Student: The target is a single-stranded DNA-binding protein from Rhodocyclales: MSAVQPIPSQSPQTTIKPGQVLVVGRCVSAKRQGQLYVHLIVMPAPDPYSSPATVEVLAKTRQADSEQDVRLLCRLGGYRRSYKSVDRETGEVRNVQTADNKLFLLED

The starting nanobody, numbered sequentially along its chain, is: EVQLVESGGGLVQAGGSLRLSCAASGSIARAFAMGWYRQAPGKQRVVVASIIASIYTEYSNSVKGRFTISRDNAKNTVYLQMNSLKPEDTAVYYCWLRDEGNNSYWGQGTQVTVSS

Co-folded model of the target and the binder:
Amino acid sequence: MSAVQPIPSQSPQTTIKPGQVLVVGRCVSAKRQGQLYVHLIVMPAPDPYSSPATVEVLAKTRQADSEQDVRLLCRLGGYRRSYKSVDRETGEVRNVQTADNKLFLLED
Amino acid sequence: EVQLVESGGGLVQAGGSLRLSCAASGSIARAFAMGWYRQAPGKQRVVVASIIASIYTEYSNSVKGRFTISRDNAKNTVYLQMNSLKPEDTAVYYCWLRDEGNNSYWGQGTQVTVSS
């Protein structure tokens, strides 16, 4: 017996606030690391011409098992990093600044 | 290795309806994405509707409220129900699927012609 699984004519539009990211994809793994679960999510490209992305989503609770599809509203956060880099020819030391971006599940 | 075959196109009067079907040669249950694109004469192929990760649908603004994408996993078929058709909807409609390996597949297209 086959059935047509209706999908809503349009998914509800999610209002994205500054600094937020809607993650729609398939969970590859969810592992506890410290006090958080780290979910590895493959985000399919939304069109045939783009590359997919893989992201980590951090949450206080497990949001999915492997192979489950998810829709998670996240805040883009993280921290600024600095490290020293030494020019091997001159010995000059430079501070290099970079960002370590993280996606955190919004709990509300 | 997935082959896609569209059907259901044709000539229809403005205000009419058509249902397109896209038969896949393999399972669509685990597809990462699937959808419909269209190409009008002299224009680029553009998105009409998509299902992303089995749980999220999106429509172009020009078809919202008139078109509905759906799927039947048991028949490995994706559908596009097109209501309230307008001459501007005249195009070749292509089915598209992205499998779990992120390979993309296209059908050969089906012509839809909407007369005013």

Tutor: Every structure and binding outcome here is computed rather than measured.

Student: Would F32V with Y59H make predicted binding worse or better?

Tutor: Neither, so the parent stays. In CDR1, Phe32 packs against target Arg26, Val42 and Pro44, while the smaller valine reaches only Pro44. In CDR2, histidine keeps Tyr59's hydrogen bond to the target's Ser9 backbone but loses Gln10. These losses appear tolerable.

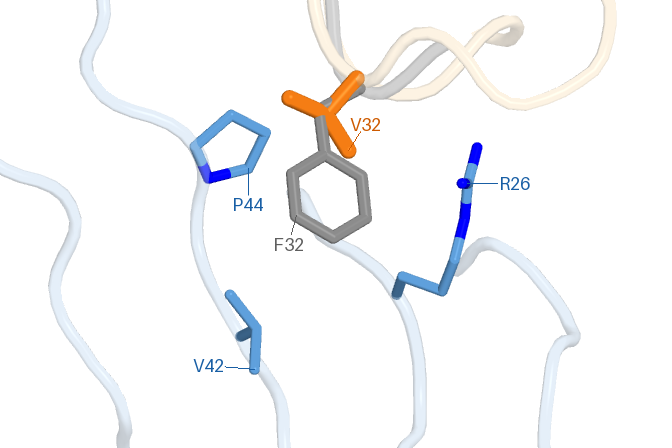
F32V beside target Arg26, Val42 and Pro44, with the old side chain gray, the new orange and target residues blue. The close-ups each come from a single predicted structure, whose polar contacts are dashed; a bond that most other predictions lack is treated as absent in the text.

Student: If I introduce I52F, does predicted binding go down?

Tutor: No, it goes up, and this becomes the parent. Both side chains at this CDR2 position contact target Pro44 and Pro46, but an aromatic face may fit proline rings better. Binder Phe32 also gains target Pro52, though binder Thr57 loses hydrogen bonds to target Ser11.

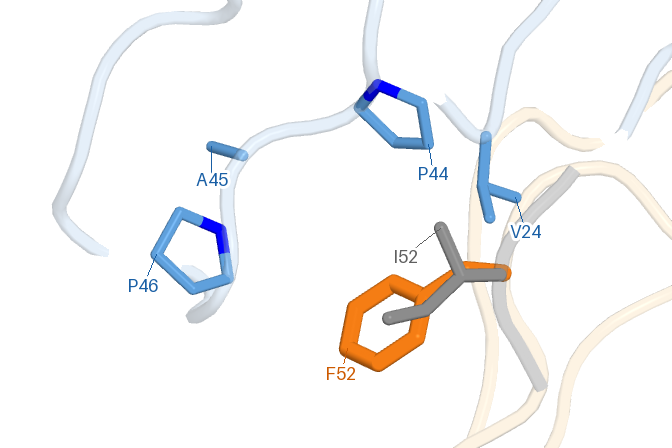
I52F beside target Pro44 and Pro46.

Student: Is R98Y with N102P a predicted upgrade over the parent?

Tutor: No, it's a large downgrade, with no reliable pose. In the parent's CDR3, Arg98 hydrogen-bonds to the backbone of target Pro48 and Ser50, and Asn102 rests against target Pro52. A bulky ring or a rigid proline might distort the loop, but neither can be singled out.

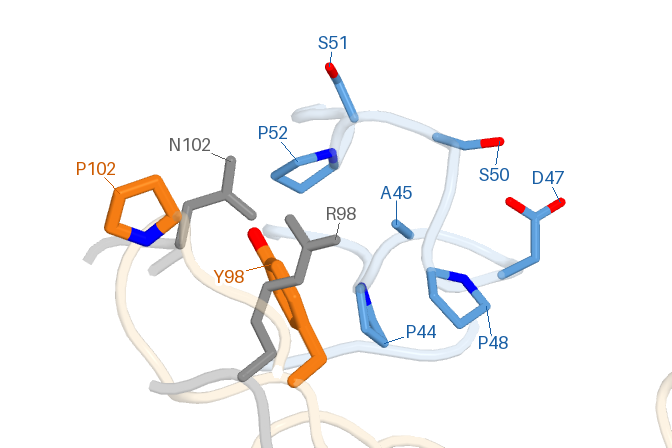
R98Y and N102P near target Pro48, Ser50 and Pro52.

Student: Describe the change in predicted affinity from I55D.

Tutor: It falls. Ile55 in CDR2 lies against target Asp69, Val70 and Arg71. Aspartate makes no lasting contact, and the binder shifts. It probably sacrifices nonpolar packing while bringing negative charge near Asp69.

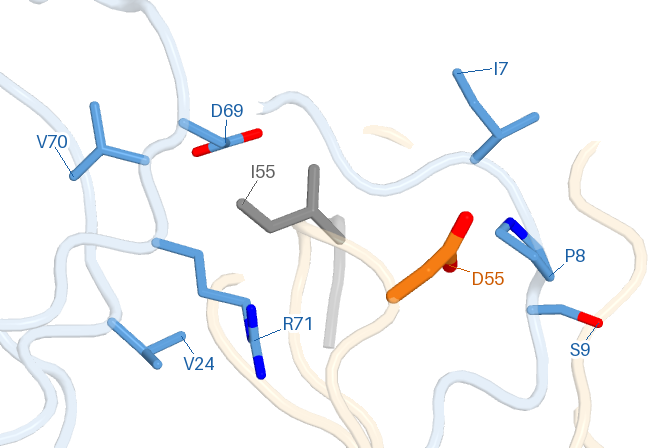
I55D beside target Asp69, Val70 and Arg71.

Student: Would I51M with A53R be expected to weaken or strengthen binding?

Tutor: Weaken it greatly, leaving no dependable pose. In CDR2, Ile51 contacts target Ile7, and Ala53 nestles against target Gly25 and Asp69. Arginine may be too long for that space, though methionine could contribute.

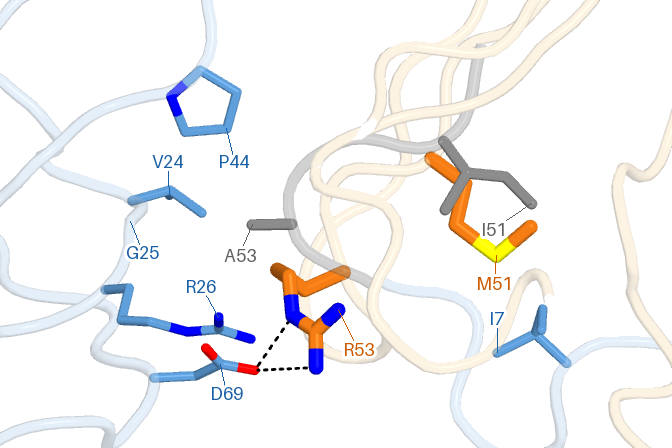
I51M and A53R near target Ile7, Gly25 and Asp69.

Student: With I51R and F52M, does predicted binding drop?

Tutor: Yes, it drops. Arginine only grazes target Ile7, and methionine keeps target Pro44 but loses Pro46. Both edits reduce nonpolar packing, so either could be responsible.

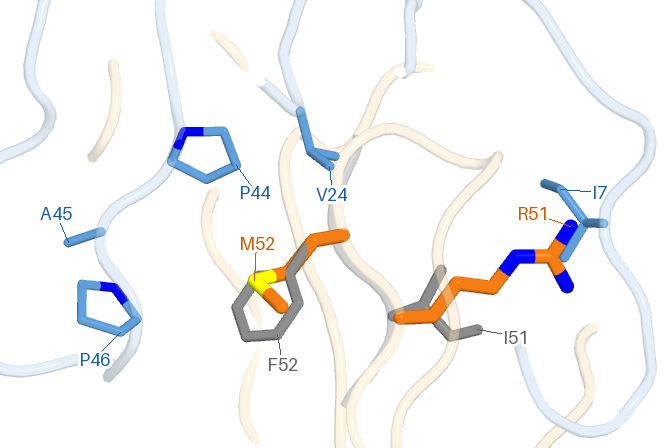
I51R and F52M near target Ile7, Pro44 and Pro46.

Student: Is S104W an upgrade in the predictions?

Tutor: No, it's a downgrade. Ser104 in CDR3 hydrogen-bonds to the target's Pro48 backbone. Tryptophan instead packs on target Asp47 and Pro48, while binder Trp96 and Trp106 lose Pro48. The new ring seems to displace existing packing.

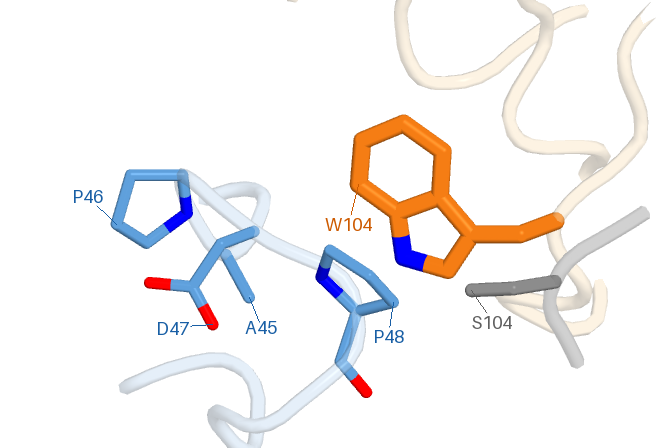
S104W beside target Asp47 and Pro48.

Student: How does predicted affinity change with F52M and S54Y?

Tutor: It falls sharply, and the pose becomes uncertain. The edits remove Phe52's ring from the target's prolines and replace Ser54, which hydrogen-bonds to target Asp69 from CDR2. Tyrosine may crowd that spot, but its effect isn't isolated.

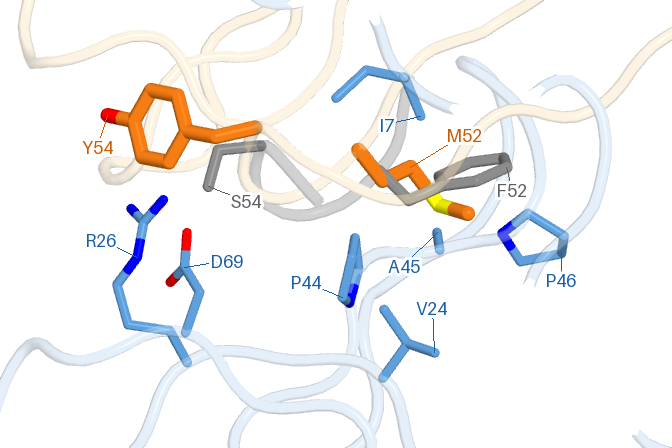
F52M and S54Y, overlaid on the parent's pose, near target Pro44, Pro46 and Asp69.

Student: Would R30Y make modelled binding worse or better?

Tutor: Worse, with no trustworthy pose. Arg30 in CDR1 forms a salt bridge with target Glu67 and hydrogen-bonds to its backbone, while also lying against target Arg26 despite their like charges. Tyrosine cannot supply that salt bridge, which may explain the decline.

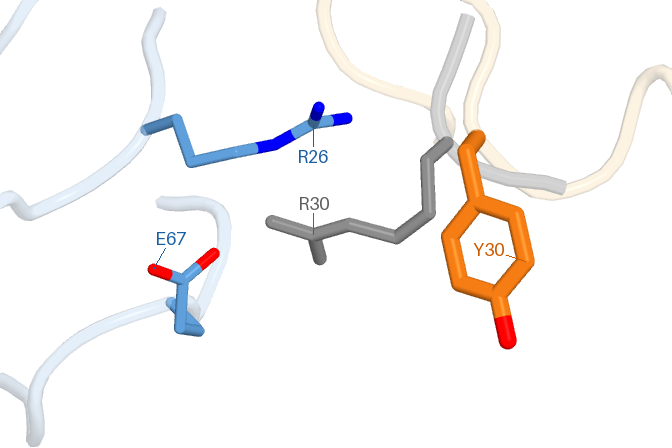
R30Y beside target Arg26 and Glu67.

Student: If I introduce Y59F and S104N, does predicted binding go down?

Tutor: No, it holds steady, and the parent stays. Phenylalanine touches target Ser9 as tyrosine did, and asparagine preserves serine's hydrogen bond to the target's Pro48 backbone. Binder Thr57 regains bonds to target Ser11, perhaps offsetting packing lost by binder Phe32 and Trp106.

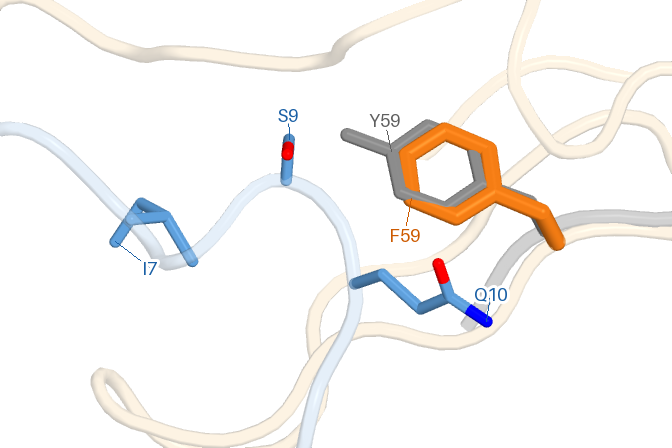
Y59F beside target Ser9 and Gln10.

Student: Is Y59F alone a predicted upgrade?

Tutor: No, it's a sideways move and isn't kept. The ring's contact moves from target Ser9 to Gln10, and binder Thr57 regains a backbone hydrogen bond to target Ser11. Tyr59's hydroxyl appears dispensable.

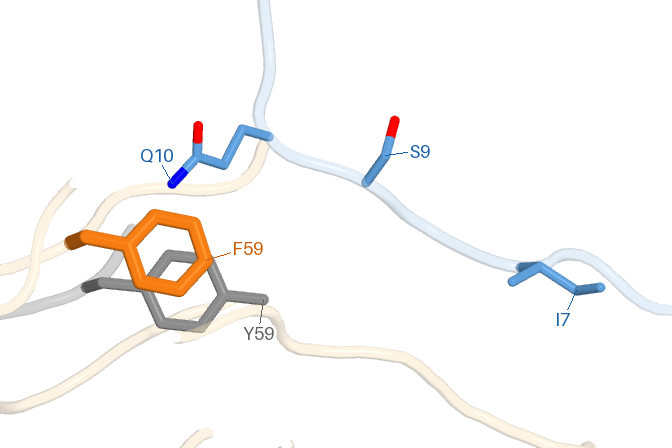
Y59F alone, near target Ile7, Ser9 and Gln10.

Student: Describe the change in predicted affinity from R98A with N102G.

Tutor: It rises, giving a new parent. Alanine gives up arginine's hydrogen bonds to target Pro48 and Ser50, and glycine only brushes target Pro52. Those lost contacts don't explain the gain. Smaller residues may ease strain in CDR3, which would fit the poor prediction for tyrosine and proline here.

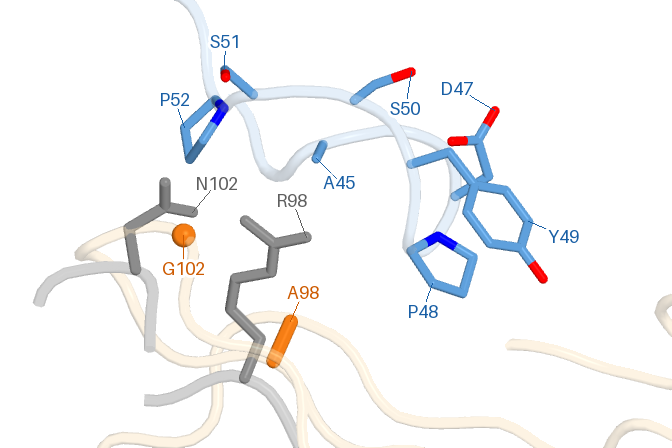
R98A and N102G near target Pro48, Ser50 and Pro52.

Student: Would A53V with E58L make predicted binding worse or better?

Tutor: Better, and both carry forward. Valine keeps alanine's contacts with target Gly25 and Asp69 and adds Pro44, while binder Ser54 gains a backbone hydrogen bond to Asp69. Also in CDR2, Glu58 had no stable contact, and leucine just skims target Gln13. Snugger filling at 53 is plausible, but the edits share the credit.

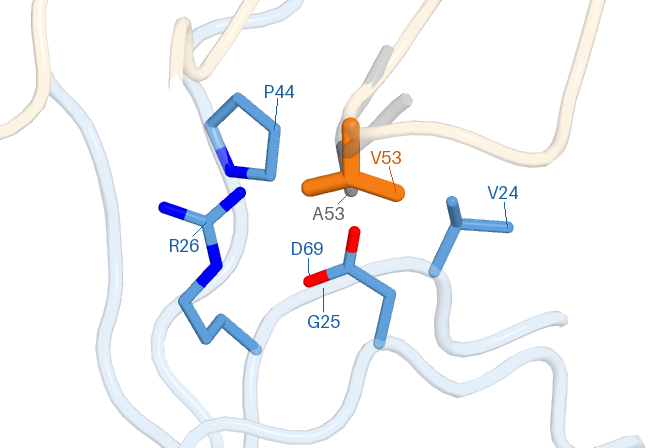
A53V beside target Gly25, Pro44 and Asp69.

Student: With Y56E, does predicted binding drop?

Tutor: Yes, it drops. Tyr56 in CDR2 covers target Leu22, Val24 and Arg71. Glutamate forms a salt bridge with that arginine but loses Leu22, and the binder's Ile51 and framework Arg71 both lose target Ile7. The charge pair apparently cannot replace the ring's packing.

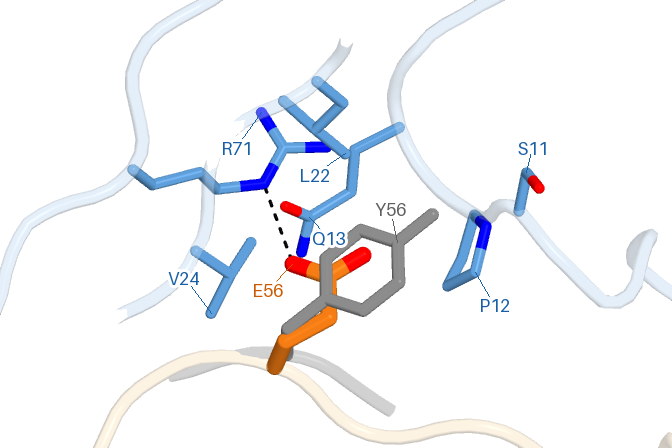
Y56E beside target Leu22, Val24 and Arg71.

Student: Is L58V with E100D a predicted upgrade?

Tutor: No, it's a sideways move, so the parent stays. Valine loses leucine's faint contact with target Gln13. Glu100 in CDR3 forms a salt bridge with target Arg26, which the shorter aspartate hardly reaches. Neither contact seems essential.

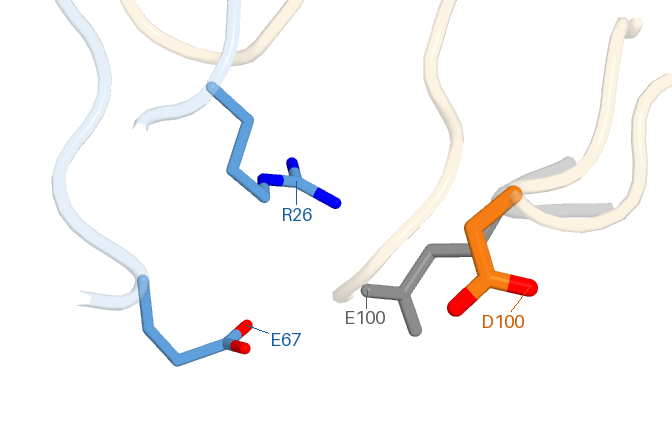
E100D beside target Arg26 and Glu67.

Student: How does predicted affinity change with Y56E and E100R?

Tutor: It falls steeply, with no convincing pose. Y56E alone was less damaging, so E100R probably adds harm, perhaps by placing positive charge against target Arg26.

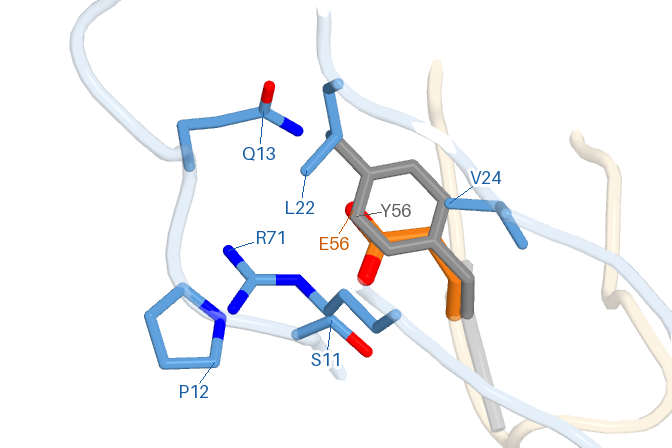
Y56E, with the variant overlaid on the parent's pose, near target Leu22, Val24 and Arg71.

Student: Which design comes out best overall?

Tutor: The one carrying I52F, A53V, E58L, R98A and N102G. It is predicted to bind far better than the start, with moderate confidence in its interface: EVQLVESGGGLVQAGGSLRLSCAASGSIARAFAMGWYRQAPGKQRVVVASIFVSIYTLYSNSVKGRFTISRDNAKNTVYLQMNSLKPEDTAVYYCWLADEGGNSYWGQGTQVTVSS

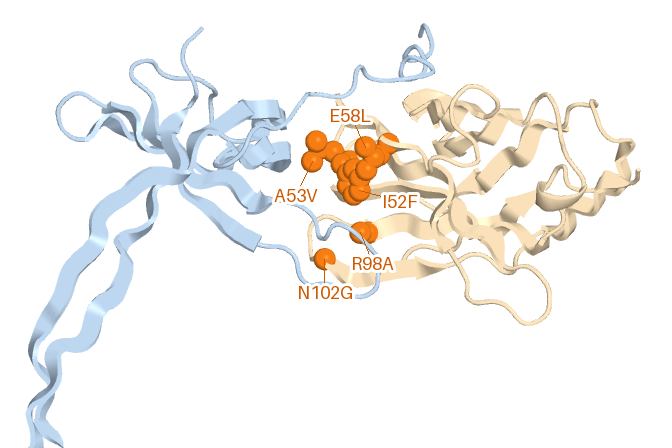
The final complex, with the target pale blue, the binder pale orange and changed side chains as orange spheres.

Student: So what does this target want from a binder?

Tutor: The predictions favor close packing by CDR2: Ile51 on target Ile7, aromatic Phe52 on target Pro44 and Pro46, compact Val53 by target Gly25, nonpolar Ile55 along target Val70, and Tyr56 over target Leu22 and Val24. Small, polar Ser54 suits target Asp69, and positive Arg30 suits target Glu67. Binder Tyr37, Trp96 and Trp106 surround target Pro48, apparently best with small residues at binder positions 98 and 102. Binder position 59 tolerates different rings, and 100 takes either acid.

They disfavor acids at binder positions 55 and 56, tyrosine at 30 and tryptophan at 104. On the evidence of paired edits, also avoid arginine at 51, 53 or 100, methionine at 52, tyrosine at 54 or 98, and proline at 102.